Side-chain changes in a minibinder against antitoxin HigA

The target is antitoxin HigA from Acaryochloris.

Target sequence: MRMHDPAHPGEILQEFYMEPYGLSARDFAKRLGVSHSTVARVVSQQTAVSADMALRLEKAVGLSAETWLGMQKNRDLWLASQADTHEEIEAIDFDQLAIAG

Starting binder sequence: MEEAFKLIEEFTEAVEKTKHEKLKQLFLAEIDYLHKELLAHPEKAEKIKQKLLLQMKIFLFKMNQ

Structure prediction before any mutation:
């Protein structure tokens, strides 16, 4: 089931795992072993959470890597579907192709 | 293992009370993921329990601000 208007991973990271505990992007990047700019761009929603980042986040804050990537996937699919549903693409009739002969 | 299932129930109840739909759906997804992991890998029950406790604590801390 596709999630409606899902939260962005950067929003969650900032609101649940950084802001309440006074962790700056620089402090958090140091703990993750990544650059400050990497964390800053994830938090500002300028870059996607990669699989490698999801694994680092799981180690650091405990939320499953699968949930980080799922959040990113759901957000990406939601935004893409709002932009274009690709109604011009016809479904392939695999039964017709298999029977053709 | 029974303790992890109980935490799943407790965390689910806490998350269901929030009125912020995006946050509700996110944490229910995490709980669902861990529930499926628990069923598939009972030997991980203690690790899964600790993940549930941590995330429930973080969730409640944010919600009380």
């Amino acid at each position: 089931m596709r999630m409606h208007d899902p939260a962005h991973p950067g929003e969650i990271l900032q609101e649940f795992y950084m802001e309440p505990y006074g962790l700056s992007a620089r402090d958090f990047a140091k703990r993750l072993g990544v650059s400050h700019s990497t964390v800053a761009r994830v938090v500002s929603q300028q870059t996607a959470v990669s699989a490698d980042m999801a694994l680092r986040l799981e180690k650091a804050v405990g939320l499953s890597a699968e949930t980080w990537l799922g959040m990113q996937k759901n957000r990406d699919l939601w935004l893409a579907s709002q932009a274009d549903t690709h109604e011009e693409i016809e479904a392939i009739d695999f039964d017709q192709l298999a029977i053709a002969g | 293992m029974e303790e992890a299932f109980k935490l799943i129930e407790e965390f689910t109840e806490a998350v269901e009370k929030t009125k912020h739909e995006k946050l509700k759906q996110l944490f229910l997804a995490e709980i669902d993921y861990l529930h499926k992991e628990l069923l598939a890998h009972p030997e991980k029950a203690e690790k899964i329990k600790q993940k549930l406790l941590l995330q429930m604590k973080i969730f409640l801390f944010k919600m009380n601000q």

All structures and binding effects described here are computed, and none has been measured.

The first round makes the mutation Q55Y in helix 3 of the binder. Gln55 lies against the target's Tyr17 and Leu63, and forms hydrogen bonds with Tyr17 and the backbone of target Val61. The predicted effect of Q55Y on binding is strongly negative, and the starting sequence remains the working design. The variant cannot be placed reliably on the target, so its contacts are unknown. A plausible reading is that a bulky, rigid ring can neither fit where the slender glutamine sits nor reproduce the hydrogen bonds of its amide.

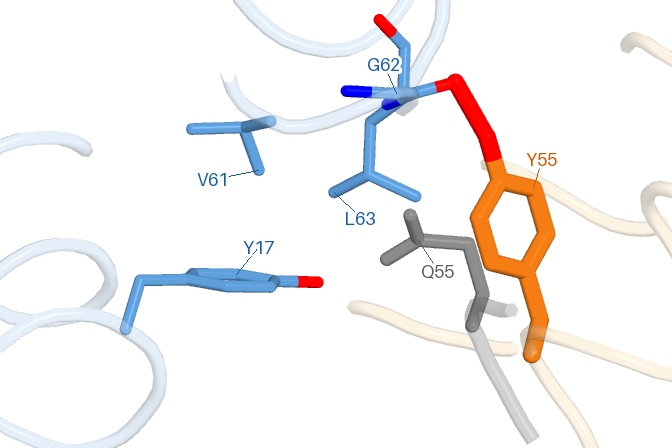
Q55Y, with the old side chain in gray, the new one in orange, and target residues Tyr17, Val61, Gly62 and Leu63 in blue. Here and below, any dashes link polar atoms that lie close in one sampled model; only those that persist from model to model count as bonds in the text.

Round two looks at F61Q, further along helix 3, where the binder's Phe61 rests on the target's Pro20 and Tyr21. The prediction is reduced binding, and the phenylalanine stays. Gln61 forms a hydrogen bond with Tyr21 but gives up the packing against both rings. Proline and tyrosine offer broad faces that suit an aromatic partner, and a hydrogen bond that must compete with water probably cannot repay the loss.

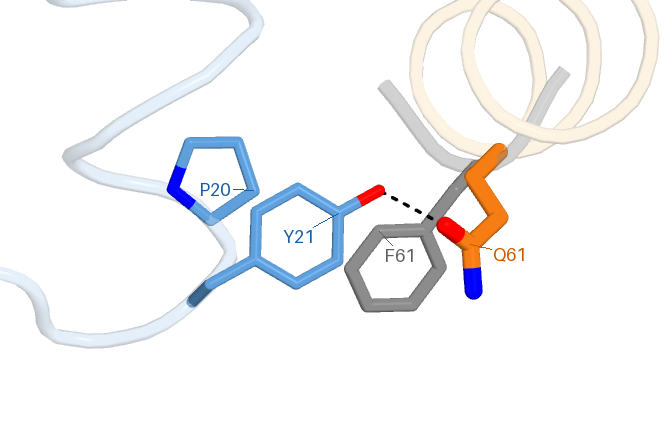
F61Q beside the target's Pro20 and Tyr21.

Round three introduces L7V in helix 1, where the binder's Leu7 has no lasting contact with the target. If the binder acquires L7V, the complex is expected to be more stable, and the mutation enters the working design. Val7 is no more engaged with the target than leucine was, so the contacts do not explain the gain. An effect on how the binder's own helices fit together is possible.

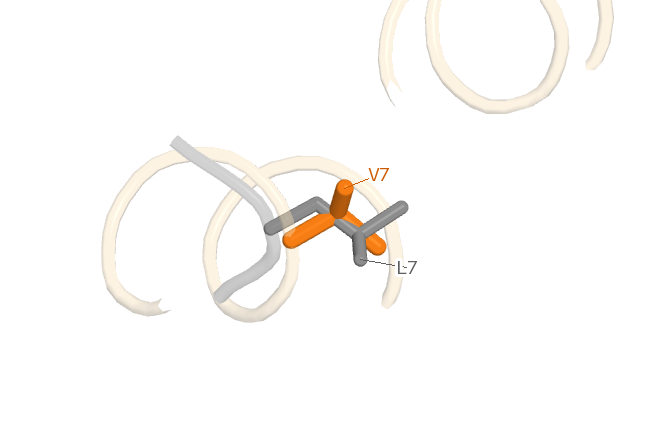
L7V, with no target residue near enough to be shown.

Round four tries L26M in helix 2. The binder's Leu26 sits on a nonpolar patch formed by the target's Ile12 and Met71. The modelled grip of the L26M variant neither tightens nor loosens, and the mutation is set aside. Met26 keeps those partners and also reaches the target's Leu63, Thr67 and Trp68. The cost of ordering a flexible side chain may cancel the benefit of its wider reach.

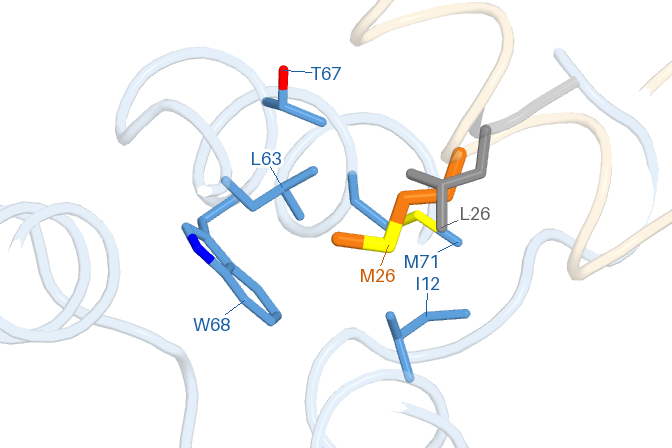
L26M among the target's Ile12, Leu63, Thr67, Trp68 and Met71.

Round five makes Q65D at the binder's C-terminus, where Gln65 lies beyond helix 3 and leans on the target's Pro20. Placed in the working design, Q65D shifts predicted binding unfavorably and is not kept. Asp65 has no persistent partner on the target. The shorter side chain may simply fail to reach the proline, and its negative charge may be unwelcome near the target's Glu19.

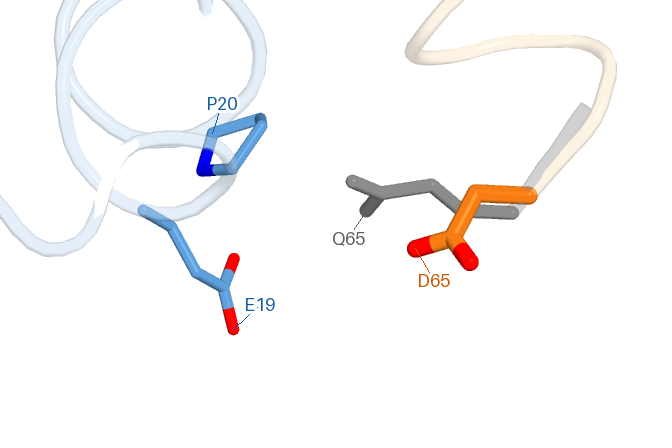
Q65D with the target's Glu19 and Pro20.

Round six adds a hydroxyl group through F27Y. The binder's Phe27, in helix 2, packs against the target's Phe16. The computed effect of F27Y on binding is negative, so Phe27 is retained. Tyr27 still meets Phe16 and adds a hydrogen bond to the target's Tyr17. The likely difficulty is that a polar group must shed water to enter this aromatic environment, at a price greater than the new bond returns.

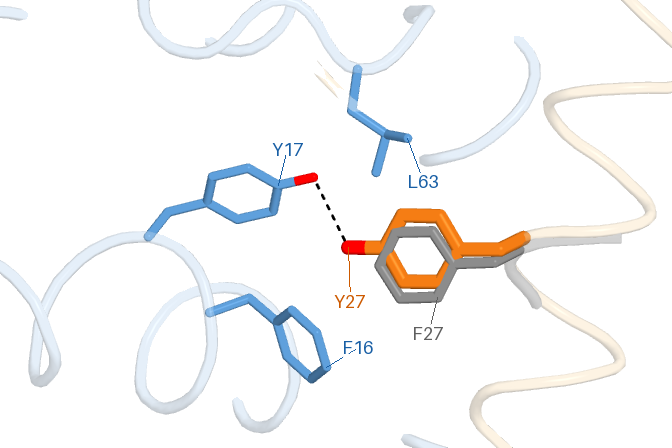
F27Y near the target's Phe16, Tyr17 and Leu63.

Round seven examines Q65M, again replacing the binder's terminal glutamine where it touches the target's Pro20. The prediction is essentially unchanged binding, and the working design keeps Gln65. Met65 preserves the contact with Pro20. Taken with the aspartate result, this suggests that a fairly long, uncharged side chain is sufficient here, whether or not it is polar.

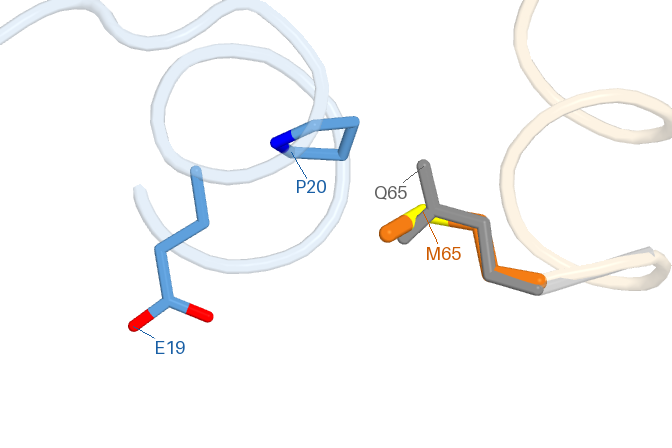
Q65M with the target's Glu19 and Pro20.

Round eight brings Q25L to helix 2, where the binder's Gln25 lies against the target's Met3. With Q25L, the complex is expected to be about as stable as before, and the mutation is not carried forward. Leu25 touches the same methionine. Met3 belongs to a loop near the target's N-terminus, and the contact may be too exposed or mobile to reward a more hydrophobic partner.

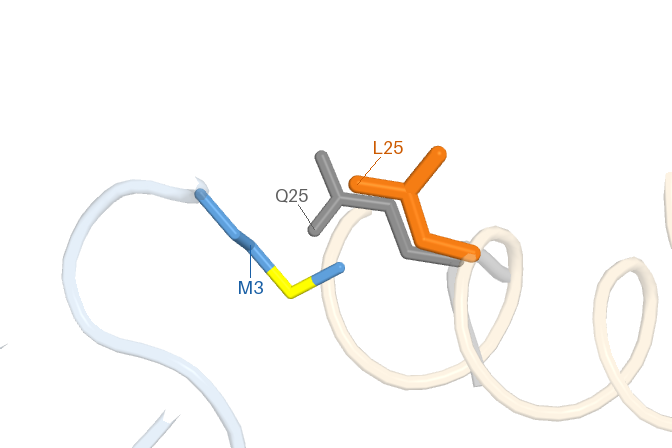
Q25L next to the target's Met3.

Round nine removes a hydroxyl group through Y33F. The binder's Tyr33, in helix 2, rests on the target's Ser64 and Glu66 and forms a hydrogen bond with the glutamate. The predicted grip of the Y33F variant is neither tighter nor looser, and the tyrosine stays. Phe33 keeps the packing without the hydrogen bond. That bond apparently contributes little overall, perhaps because water serves the carboxylate equally well.

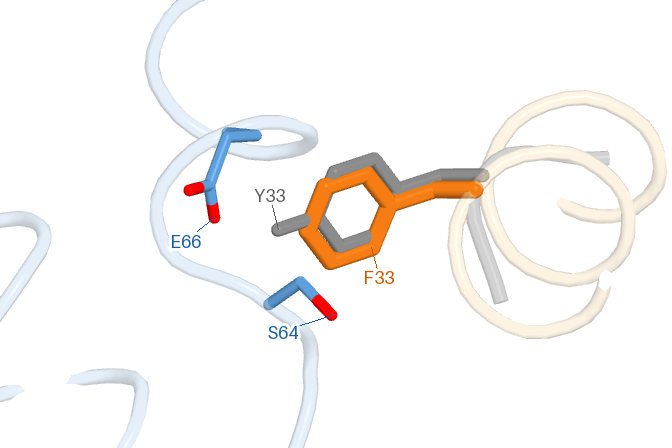
Y33F against the target's Ser64 and Glu66.

Round ten makes L26V, shortening the binder side chain that covers the target's Ile12 and Met71. In the working design, L26V shifts computed binding favorably, and it is carried forward alongside L7V. Val26 touches the same residues as leucine, so the gain is not explained by new partners. A compact nonpolar group may fit the patch with less crowding and let helix 2 settle more comfortably, which would also agree with the lack of benefit from the longer methionine.

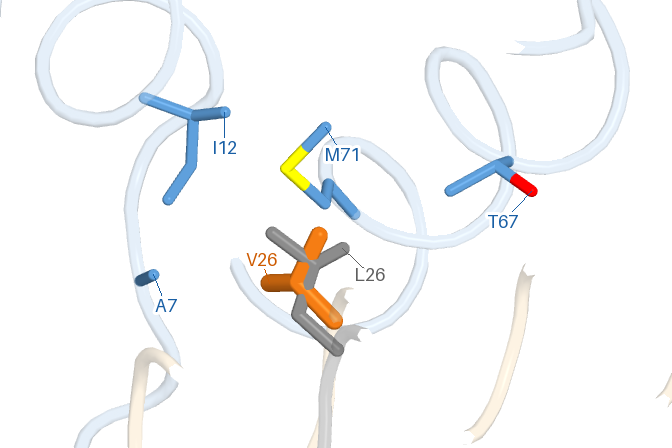
L26V among the target's Ala7, Ile12, Thr67 and Met71.

Round eleven reverses a charge in helix 3 with K47E. The binder's Lys47 makes no sustained contact with the target. The predicted effect of K47E on binding is neutral, and the lysine is retained. Glu47 also stays clear of the target, but the salt bridge between the binder's Lys51 and the target's Glu58 disappears. The new glutamate, a helical turn away, may draw Lys51 toward itself. In any case, the bridge seems dispensable.

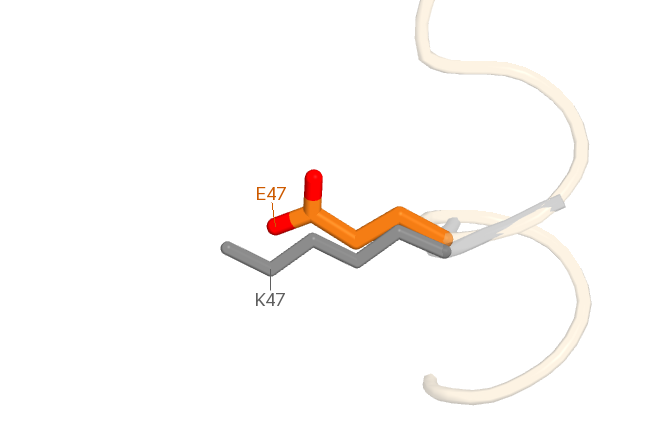
K47E, with no target residue close enough to appear.

Round twelve looks at Q55R, replacing the binder glutamine that packs against the target's Tyr17 and Leu63 and bonds to Tyr17 and the Val61 backbone. The prediction is greatly reduced binding, and Gln55 stays. Arg55 abandons those partners to lie against the target's Gly62 and bond to its backbone. Elsewhere, the binder's Lys51 loses its bridge to target Glu58, and its Phe61 leaves target Pro20. The binder's Lys62 trades packing on target Glu15 for a hydrogen bond to that residue's backbone, while its Phe27 gains contact with target Leu63. Together with the tyrosine result, these scattered changes suggest a site closely matched to glutamine, where a larger residue disturbs the seating of helix 3.

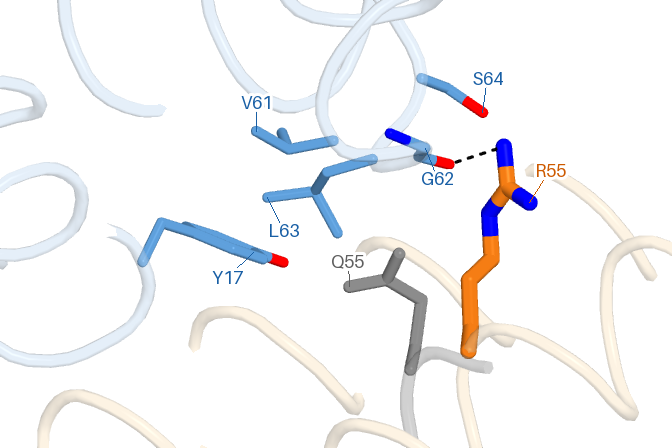
Q55R with the target's Tyr17, Val61, Gly62, Leu63 and Ser64.

Round thirteen tries K22R in helix 2. The binder's Lys22 touches the target's Asp5 and Ala7 and forms a salt bridge with the aspartate. If the binder takes on K22R, the modelled complex is about as stable as before, and the working design is unchanged. Arg22 keeps the bridge and the Ala7 contact, bonds to the Asp5 backbone, and pairs with the target's Glu11. A salt bridge also appears between binder Lys62 and target Glu15. However, Arg22 comes close to the target's Arg75, and this repulsion, along with the cost of stripping water from charged groups, may offset the additions.

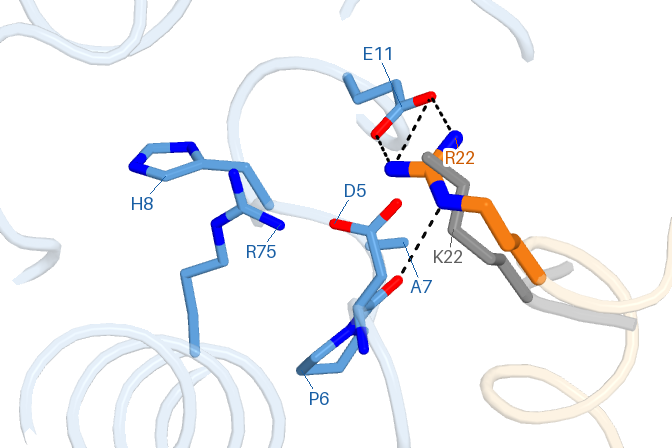
K22R near the target's Asp5, Ala7, Glu11 and Arg75.

Round fourteen makes V26H, where the binder's valine sits on the target's Ile12 and Met71. The predicted grip of the V26H variant loosens, and Val26 is kept. His26 meets the same residues, and binder Lys62 gains a salt bridge to target Glu15, so the contacts alone do not account for the decline. The polar imidazole ring is probably a poor match for this greasy patch. Across the series, valine is favored over the larger leucine, methionine and histidine.

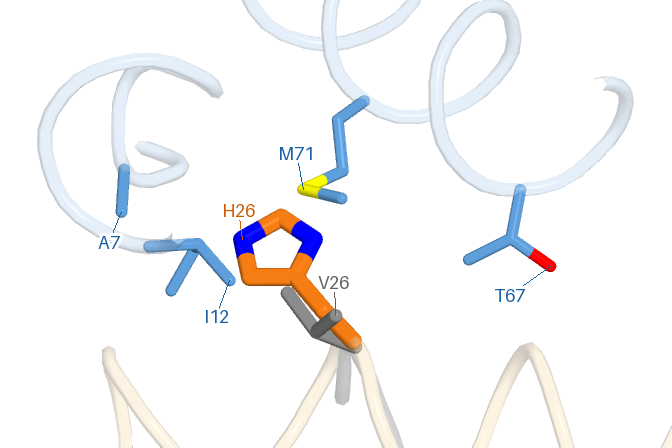
V26H among the target's Ala7, Ile12, Thr67 and Met71.

Round fifteen introduces F27M, exchanging the binder ring that lies against the target's Phe16 for a flexible nonpolar chain. Placed in the working design, F27M leaves predicted binding about where it was and is not adopted. Met27 maintains the contact with Phe16. The binder's Met63 comes away from that same ring, while its Lys51 gains a hydrogen bond to the target's Ser64. Hydrophobic character seems to matter more than aromaticity at position 27.

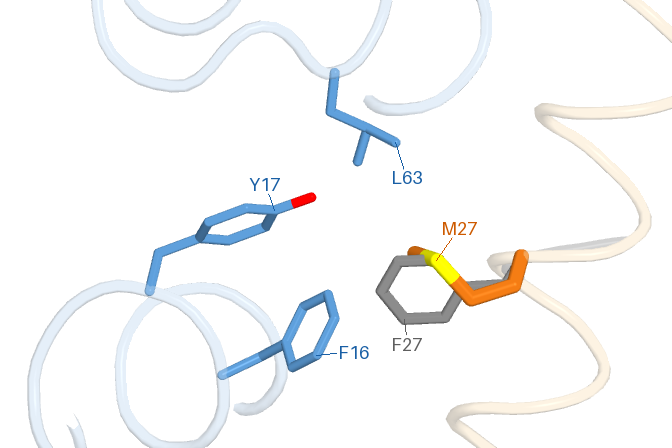
F27M near the target's Phe16, Tyr17 and Leu63.

Round sixteen makes F59S in helix 3, where the binder's Phe59 also touches the target's Phe16. The computed effect of F59S on binding is neutral, and the phenylalanine remains. Ser59 makes no lasting target contact, and the contacts of helix 2 rearrange. The binder's Lys22 moves its salt bridge from target Asp5 to Glu15, and its Gln25 bonds to the backbone of target Ala7. Its Val26 exchanges target Met71 for Leu63, and its Glu30 stops packing against target Thr67. Either Phe59 contributes little or these adjustments compensate for its removal.

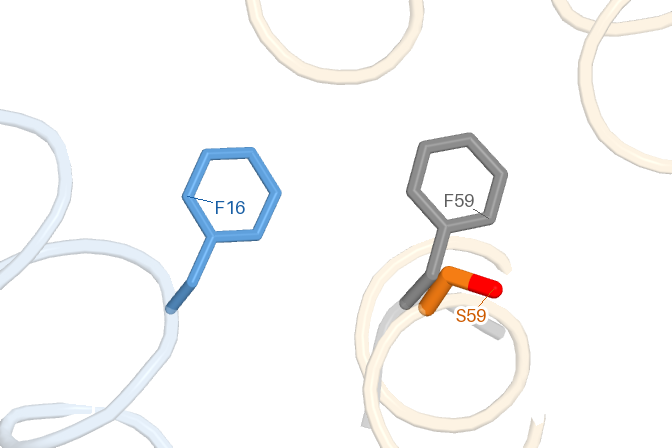
F59S beside the target's Phe16.

Round seventeen examines F27R, putting a charged side chain where the binder's phenylalanine meets the target's Phe16. The prediction is sharply reduced binding, and the mutation is dropped. Arg27 still lies against Phe16 and, like tyrosine, forms a hydrogen bond with the target's Tyr17. Burying a charge generally costs much more than burying a hydroxyl, which would explain the order at this position: methionine is tolerated, tyrosine is worse, and arginine is far worse.

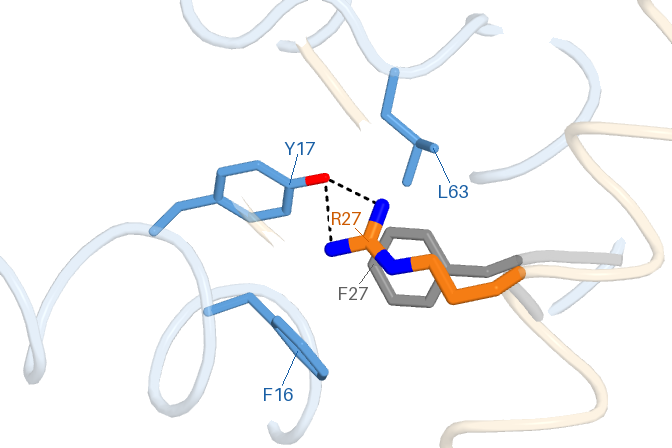
F27R near the target's Phe16, Tyr17 and Leu63.

The best design of the series carries L7V and L26V. Its predicted binding is far better than that of the starting sequence, and its interface is modelled with confidence.

Final binder sequence: MEEAFKVIEEFTEAVEKTKHEKLKQVFLAEIDYLHKELLAHPEKAEKIKQKLLLQMKIFLFKMNQ

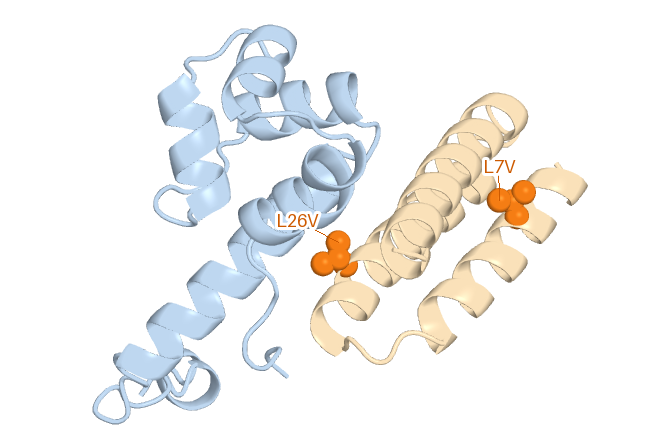
The whole final complex, with the target in pale blue, the binder in pale orange, and the side chains changed by L7V and L26V as orange spheres.

The predictions favor a binder that surrounds HigA's Phe16 and Tyr17 with mostly nonpolar surface. The binder's Leu23, Phe27, Ile58, Phe59, Lys62 and Met63 all gather around Phe16, although Phe59 can give way to serine at little cost. Binder position 27 does best with phenylalanine or methionine, position 61 with phenylalanine rather than glutamine against the target's Pro20 and Tyr21, and position 26 with a compact valine on the target's Ile12 and Met71. Valine is also preferred to leucine at binder position 7, for reasons the interface does not reveal.

Among the polar binder residues tested, Gln55 matters most, its amide bonding to the target's Tyr17 and the Val61 backbone. The binder's Glu30 forms hydrogen bonds with the target's Ser64 and Thr67, but its importance, like that of Leu23, Ile58, Lys62 and Met63, is untested by mutation. Binder positions 22, 25, 33 and 47 accept the substitutions tried without benefit. The predictions argue against larger residues at 55, polar or charged groups at 27, histidine at 26 and aspartate at 65. More generally, they favor keeping well-fitted nonpolar contacts on this target over trading them for an extra hydrogen bond.